# Fitting an antibody to a HigA antitoxin

How can a binder cover greasy side chains while accommodating the charges beside them? This mostly helical site on a bacterial HigA family addiction module antitoxin mixes both kinds of chemistry.

Target sequence: MKREREPTHPGEILREDVLPALGMSVSEAARQLRVSRQALHRVLSGSSAVSADMAVRLGRFCGNGPDLWLRMQGAHDLWHAQQRLARELEHIPAHTVA

Starting antibody Fv: VH: QVQLVQSGAEVKKPGASVKVSCKASGYTFTRYIMHWVRQAPGQGLEWMGYIKPKNGNTNYHQNFKDRVTMTRDTSISTAYMELSRLRSDDTAVYYCARQLFFATPSDPFDPWGQGTTVTVSS VL: DIVMSQSPSSLSASVGDRVTITCKSSQSLSDDDYYLYRLAWYQQKPGKSPKLLIYWADKRASGVPDRFSGSGSGTDFTLTISSLQPEDFATYYCQQTSGPVTFGQGTKLEIK

All structures and outcomes here are computed predictions, plausible but untested by experiment. Numbering is sequential along each chain. Each candidate is compared with the parent sequence, the best design so far.

## Heavy-chain Tyr101, light-chain Gln33 and Met34

Problem: What follows from tyrosine in place of heavy-chain Phe101, with glutamine and methionine in place of light-chain Asp33 and Tyr34?

Solution: The candidate is a poorer predicted binder, with no reliable pose. In the parent sequence, Phe101 touches target Gly63 and Asn64, Asp33 bonds with target Arg5 and Thr8, and Tyr34 covers target Ile13, Leu68 and Met72. Any of the substitutions could be responsible.

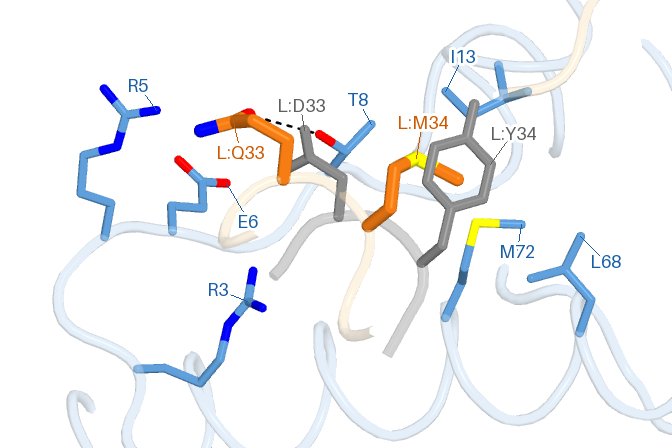
Light-chain Gln33 and Met34 near target Arg5, Thr8 and Ile13, with old side chains gray, new ones orange and target residues blue. In every panel, a dashed line is a polar contact in that particular model; the text counts only contacts that most of the models share.

## Light-chain Trp59

Problem: How does tryptophan in place of light-chain Lys59, in CDR-L2, fare?

Solution: Predicted binding is about unchanged. Lysine pairs with target Asp67 but sits near the like-charged Arg71; tryptophan lies against both and Leu68. Losing the salt bridge and some packing elsewhere may offset this gain.

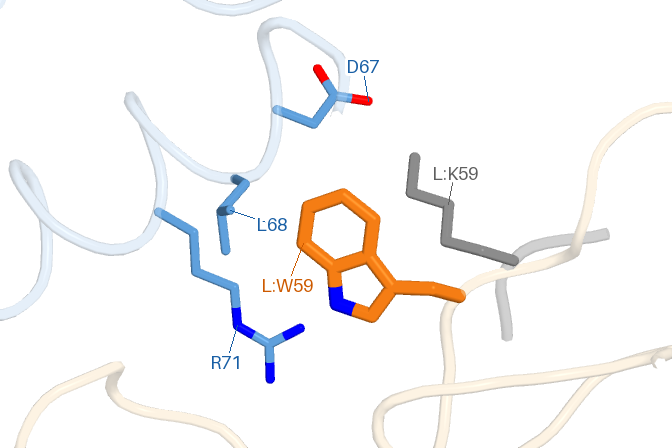
Tryptophan in place of light-chain Lys59, beside target Asp67, Leu68 and Arg71.

## Light-chain Phe34

Problem: What about phenylalanine in place of light-chain Tyr34, in CDR-L1?

Solution: This is a poorer predicted binder, and its placement is uncertain. Only a hydroxyl disappears, and tyrosine's packing against target Ile13, Leu68 and Met72 does not explain why that matters.

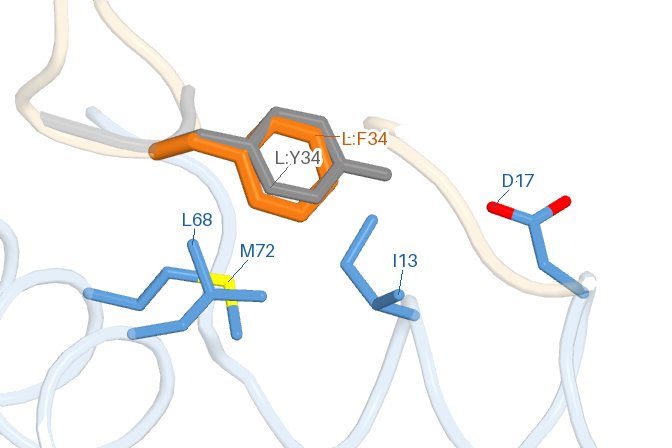
Phenylalanine in place of light-chain Tyr34, near target Ile13 and Asp17.

## Light-chain Ala56

Problem: What does alanine in place of light-chain Trp56, in CDR-L2, do?

Solution: It makes a far poorer predicted binder, without a dependable pose. Tryptophan rests on target Leu68, which a methyl group probably cannot cover.

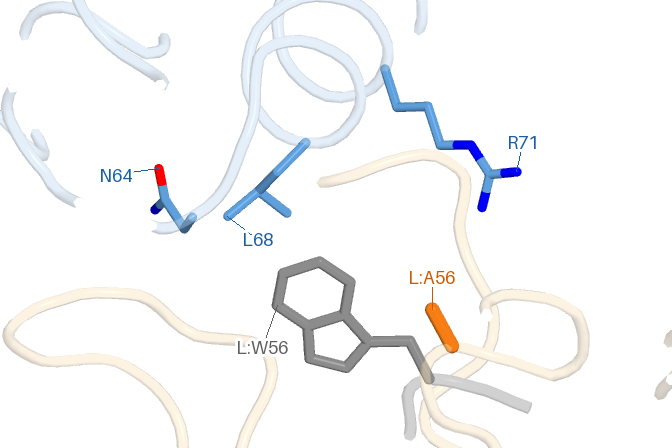
Alanine in place of light-chain Trp56, near target Leu68.

## Heavy-chain Lys31 and Tyr102, light-chain Glu58

Problem: What comes of lysine and tyrosine in place of heavy-chain Arg31 and Phe102, plus glutamate in place of light-chain Asp58?

Solution: A far poorer predicted binder results, with no trustworthy placement. Originally Arg31 touches target Leu22, Phe102 meets target Ala21, Leu22 and Cys62, and Asp58 lacks steady contact. A hydroxyl may suit that nonpolar patch badly, but its effect is not isolated.

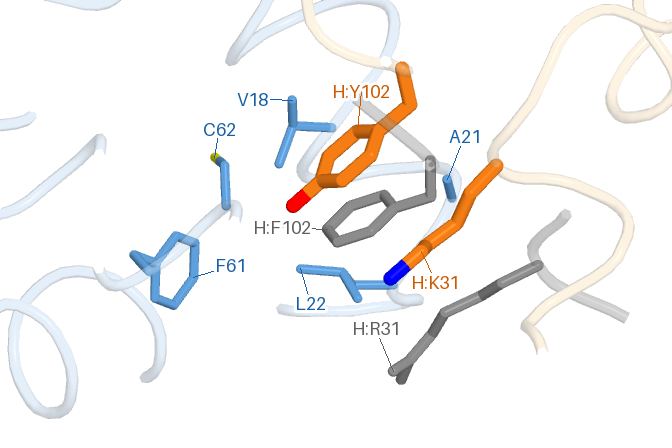
The new heavy-chain Lys31 and Tyr102, near target Ala21, Leu22 and Cys62.

## Heavy-chain Trp103

Problem: What happens with tryptophan in place of heavy-chain Ala103, in CDR-H3?

Solution: This far better predicted binder becomes the parent sequence. Alanine reaches only target Cys62. Tryptophan also reaches target Ile13, Val18, Asn64, Leu68 and Trp69, and hydrogen-bonds to the Cys62 backbone. It apparently fills a largely hydrophobic pocket that alanine leaves empty.

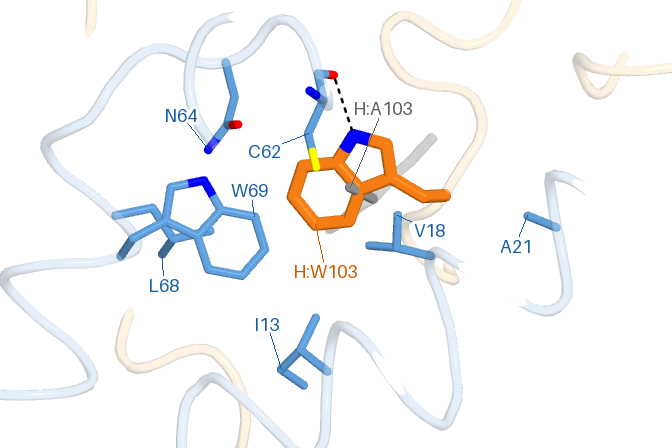
Tryptophan in place of heavy-chain Ala103, among target Ile13, Val18, Cys62 and Trp69.

## Light-chain Phe56

Problem: How does phenylalanine in place of light-chain Trp56 compare?

Solution: It is a poorer predicted binder. Tryptophan now touches target Asn64 and Leu68, whereas phenylalanine holds no steady contact, suggesting that the smaller ring falls short.

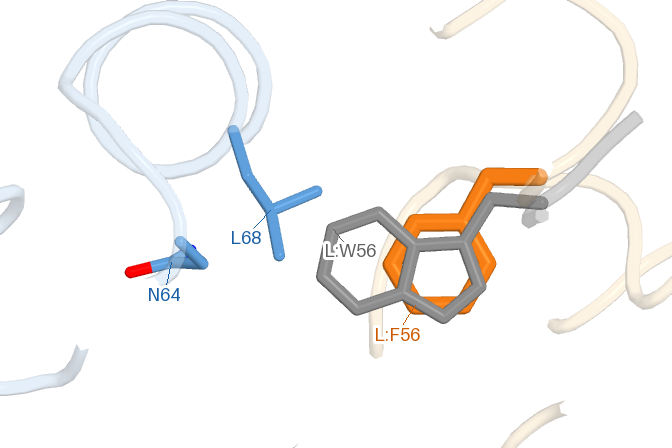
Phenylalanine in place of light-chain Trp56, near target Asn64 and Leu68.

## Light-chain Phe59

Problem: And phenylalanine in place of light-chain Lys59?

Solution: The candidate is a better predicted binder and is carried forward. The salt bridge to target Asp67 gives way to packing against Asp67, Leu68 and Arg71, and light-chain Leu36 gains contact with target Leu68. A moderately sized nonpolar group may suit this spot. Tryptophan touches the same residues without benefit, though in a different parent sequence.

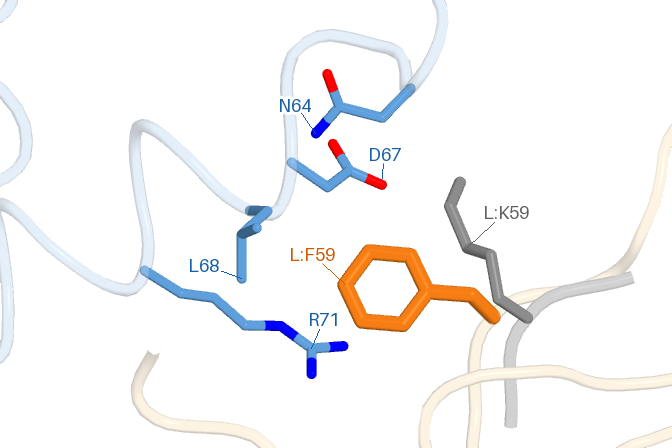
Phenylalanine in place of light-chain Lys59, beside target Asp67, Leu68 and Arg71.

## Heavy-chain Met103

Problem: Where does methionine in place of heavy-chain Trp103 lead?

Solution: It leads to a far poorer predicted binder. Of tryptophan's pocket contacts, only target Val18 remains, and the hydrogen bond is gone. A slender, flexible chain seems unable to fill the space as a ring does.

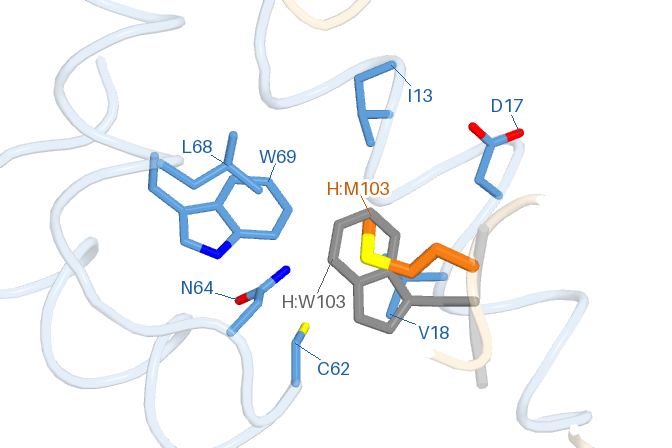
Methionine in place of heavy-chain Trp103, near target Val18 and Cys62.

## Heavy-chain Leu102, light-chain His34 and Phe35

Problem: What of leucine in place of heavy-chain Phe102, with histidine and phenylalanine in place of light-chain Tyr34 and Tyr35?

Solution: Together they give a far poorer predicted binder that cannot be placed confidently. In the parent sequence, Phe102 covers the patch around target Leu22, Tyr34 hydrogen-bonds to target Asp17, and Tyr35 touches target Arg3, Arg71 and Ala75. The loss cannot be divided among them.

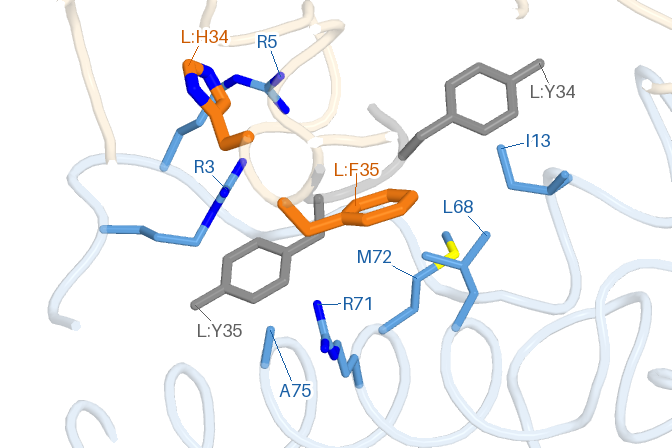
Light-chain His34 and Phe35, laid onto the parent sequence's pose, near target Ile13, Arg71 and Ala75.

## Heavy-chain Phe103, light-chain Arg33 and Thr101

Problem: What about phenylalanine in place of heavy-chain Trp103, with arginine and threonine in place of light-chain Asp33 and Val101?

Solution: This is a better predicted binder, and all three substitutions are kept. Phe103 stays in the pocket but loses target Trp69 and the hydrogen bond. Arg33 trades aspartate's salt bridge with target Arg5 for bridges to Glu12 and Asp17, and lies against Thr8 and Ile13. Thr101, like valine, makes no steady contact. The new charge pairing may help, but is not tested alone.

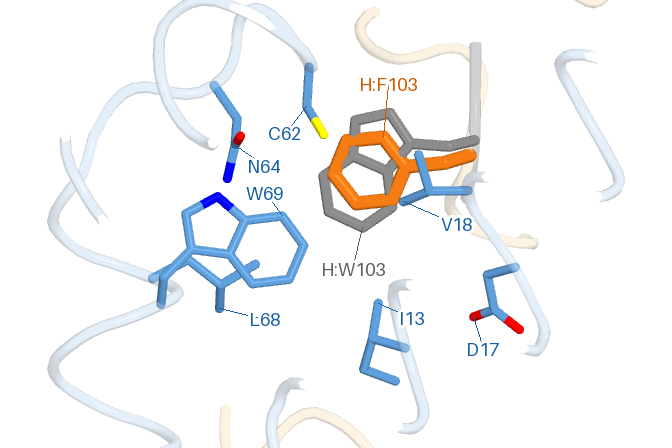
Phenylalanine in place of heavy-chain Trp103, among target Ile13, Val18 and Cys62.

## Heavy-chain Arg102, light-chain Thr33 and Glu59

Problem: What follows from arginine in place of heavy-chain Phe102, with threonine and glutamate in place of light-chain Arg33 and Phe59?

Solution: The result is a far poorer predicted binder with no settled pose. Charges replace rings that face target Leu22 and Leu68, and threonine cannot form arginine's salt bridges. Each could contribute.

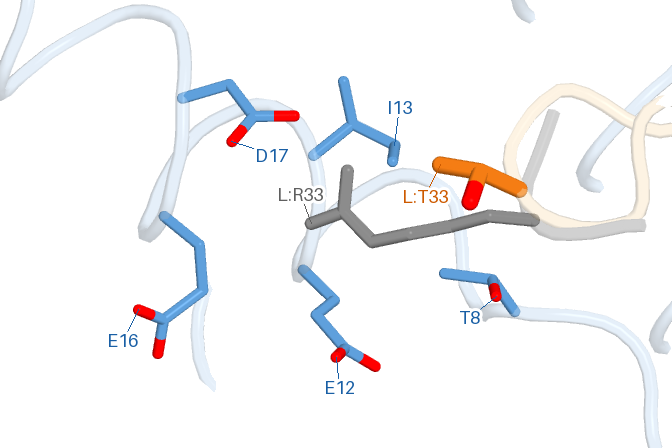
Threonine in place of light-chain Arg33, near target Glu12 and Asp17.

## Heavy-chain Trp103 again

Problem: What does tryptophan in place of heavy-chain Phe103 do now?

Solution: It gives a comparable predicted binder, so phenylalanine stays. Tryptophan adds target Leu68, Trp69 and the Cys62 hydrogen bond, yet either ring apparently suffices. The earlier gain therefore probably comes from light-chain Arg33 or Thr101, of which only Arg33 steadily contacts the target.

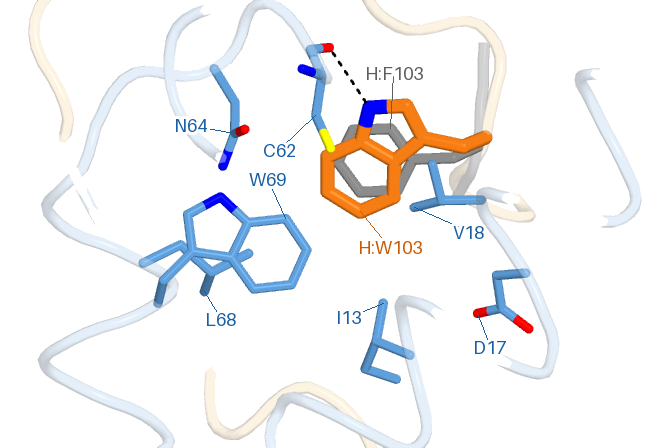
Tryptophan in place of heavy-chain Phe103, near target Cys62, Leu68 and Trp69.

## Heavy-chain His101

Problem: How does histidine in place of heavy-chain Phe101, in CDR-H3, fare?

Solution: Predicted binding holds level, and the parent sequence stands. Histidine keeps contact with target Asn64 and loses Gly63, which seems dispensable.

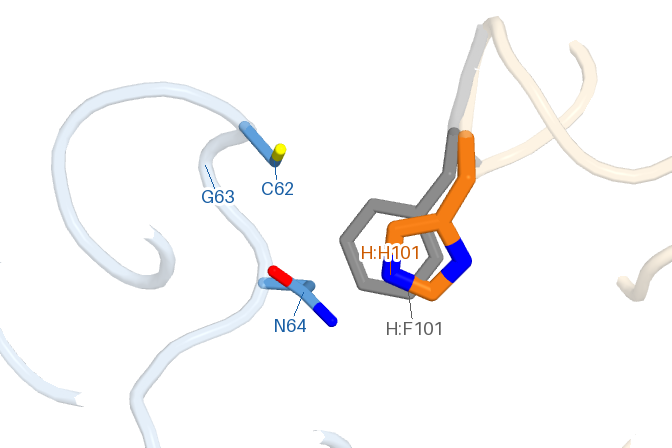
Histidine in place of heavy-chain Phe101, beside target Gly63 and Asn64.

## Heavy-chain Asn33

Problem: And asparagine in place of heavy-chain Ile33, in CDR-H1?

Solution: The candidate is a similar predicted binder and is not adopted. Neither side chain steadily touches the target, which probably explains the tie.

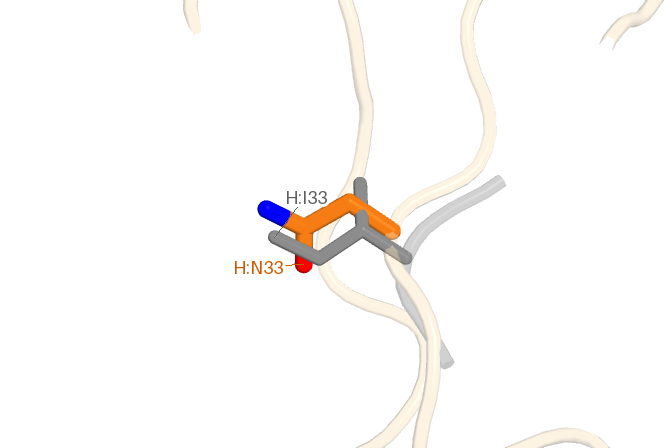
Asparagine in place of heavy-chain Ile33, with no target residue close enough to draw.

## Heavy-chain Phe31

Problem: What happens with phenylalanine in place of heavy-chain Arg31, also in CDR-H1?

Solution: Little changes in predicted binding, and arginine remains. Both lean on target Leu22, suggesting that arginine uses its hydrocarbon stem here more than its charge.

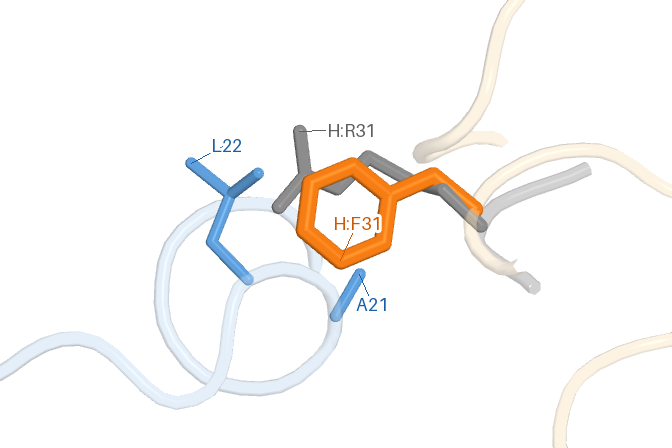
Phenylalanine in place of heavy-chain Arg31, near target Ala21 and Leu22.

## Light-chain Met33, Leu34 and Asn56

Problem: What do methionine, leucine and asparagine in place of light-chain Arg33, Tyr34 and Trp56 produce?

Solution: They produce a far poorer predicted binder, and the pose shifts. Met33 loses the salt bridges to target Glu12 and Asp17, Leu34 lacks tyrosine's hydrogen bond to Asp17, and Asn56 only grazes target Leu68 and Arg71. These losses may compound one another.

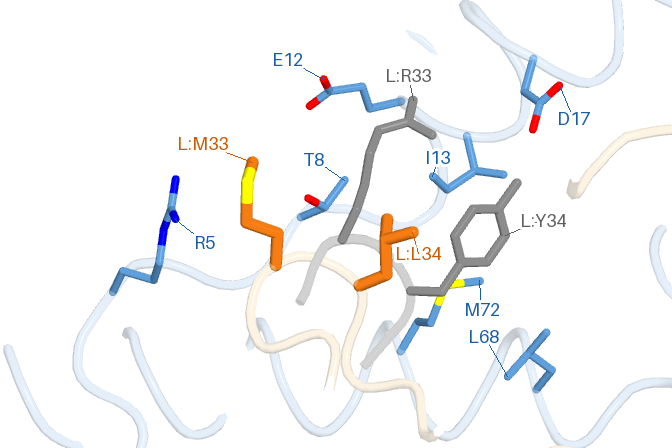
The new light-chain Met33 and Leu34, near target Thr8, Glu12 and Asp17.

## Light-chain Met59

Problem: How does methionine in place of light-chain Phe59 compare?

Solution: It is a roughly equal predicted binder, so phenylalanine is retained. Methionine touches only target Asp67, suggesting that the ring's contacts with Leu68 and Arg71 are not essential.

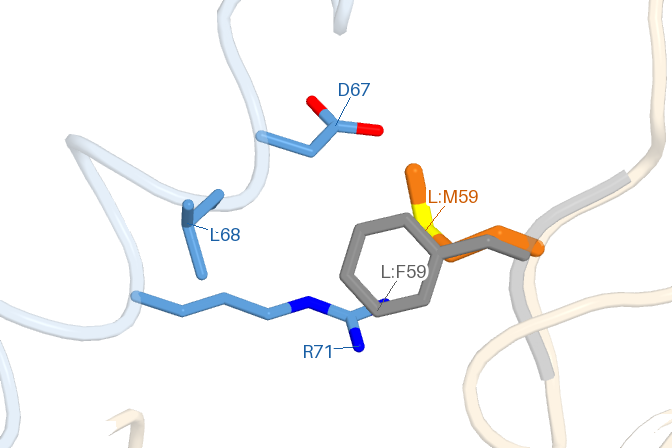
Methionine in place of light-chain Phe59, near target Asp67, Leu68 and Arg71.

## What this target wants

The best design overall: VH: QVQLVQSGAEVKKPGASVKVSCKASGYTFTRYIMHWVRQAPGQGLEWMGYIKPKNGNTNYHQNFKDRVTMTRDTSISTAYMELSRLRSDDTAVYYCARQLFFFTPSDPFDPWGQGTTVTVSS VL: DIVMSQSPSSLSASVGDRVTITCKSSQSLSDDRYYLYRLAWYQQKPGKSPKLLIYWADFRASGVPDRFSGSGSGTDFTLTISSLQPEDFATYYCQQTSGPTTFGQGTKLEIK

With heavy-chain Phe103 and light-chain Arg33, Phe59 and Thr101, it is a far better predicted binder than the start, and its interface is confidently modelled.

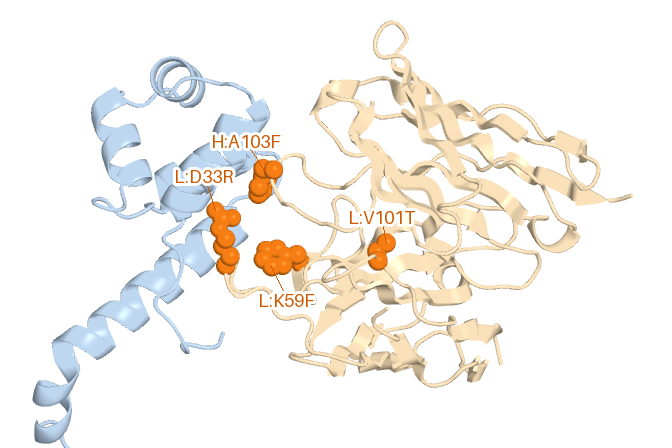
The final complex, with the target pale blue, the binder pale orange and side chains that differ from the start as orange spheres.

Above all, the predictions favor phenylalanine or tryptophan at heavy-chain 103, in the pocket of target Ile13, Val18, Cys62 and Asn64. On the light chain, they favor tryptophan at 56 over target Leu68, tyrosine at 34 beside target Ile13 and Asp17, and phenylalanine or methionine at 59 against target Asp67.

Combined substitutions give less direct support to light-chain Arg33, facing target Glu12 and Asp17, and heavy-chain Phe102, on the patch around target Leu22. Heavy-chain 31, 33 and 101 tolerate the single substitutions tried. The predictions disfavor alanine or methionine at heavy-chain 103, smaller side chains at light-chain 56, and removal of the hydroxyl from light-chain Tyr34.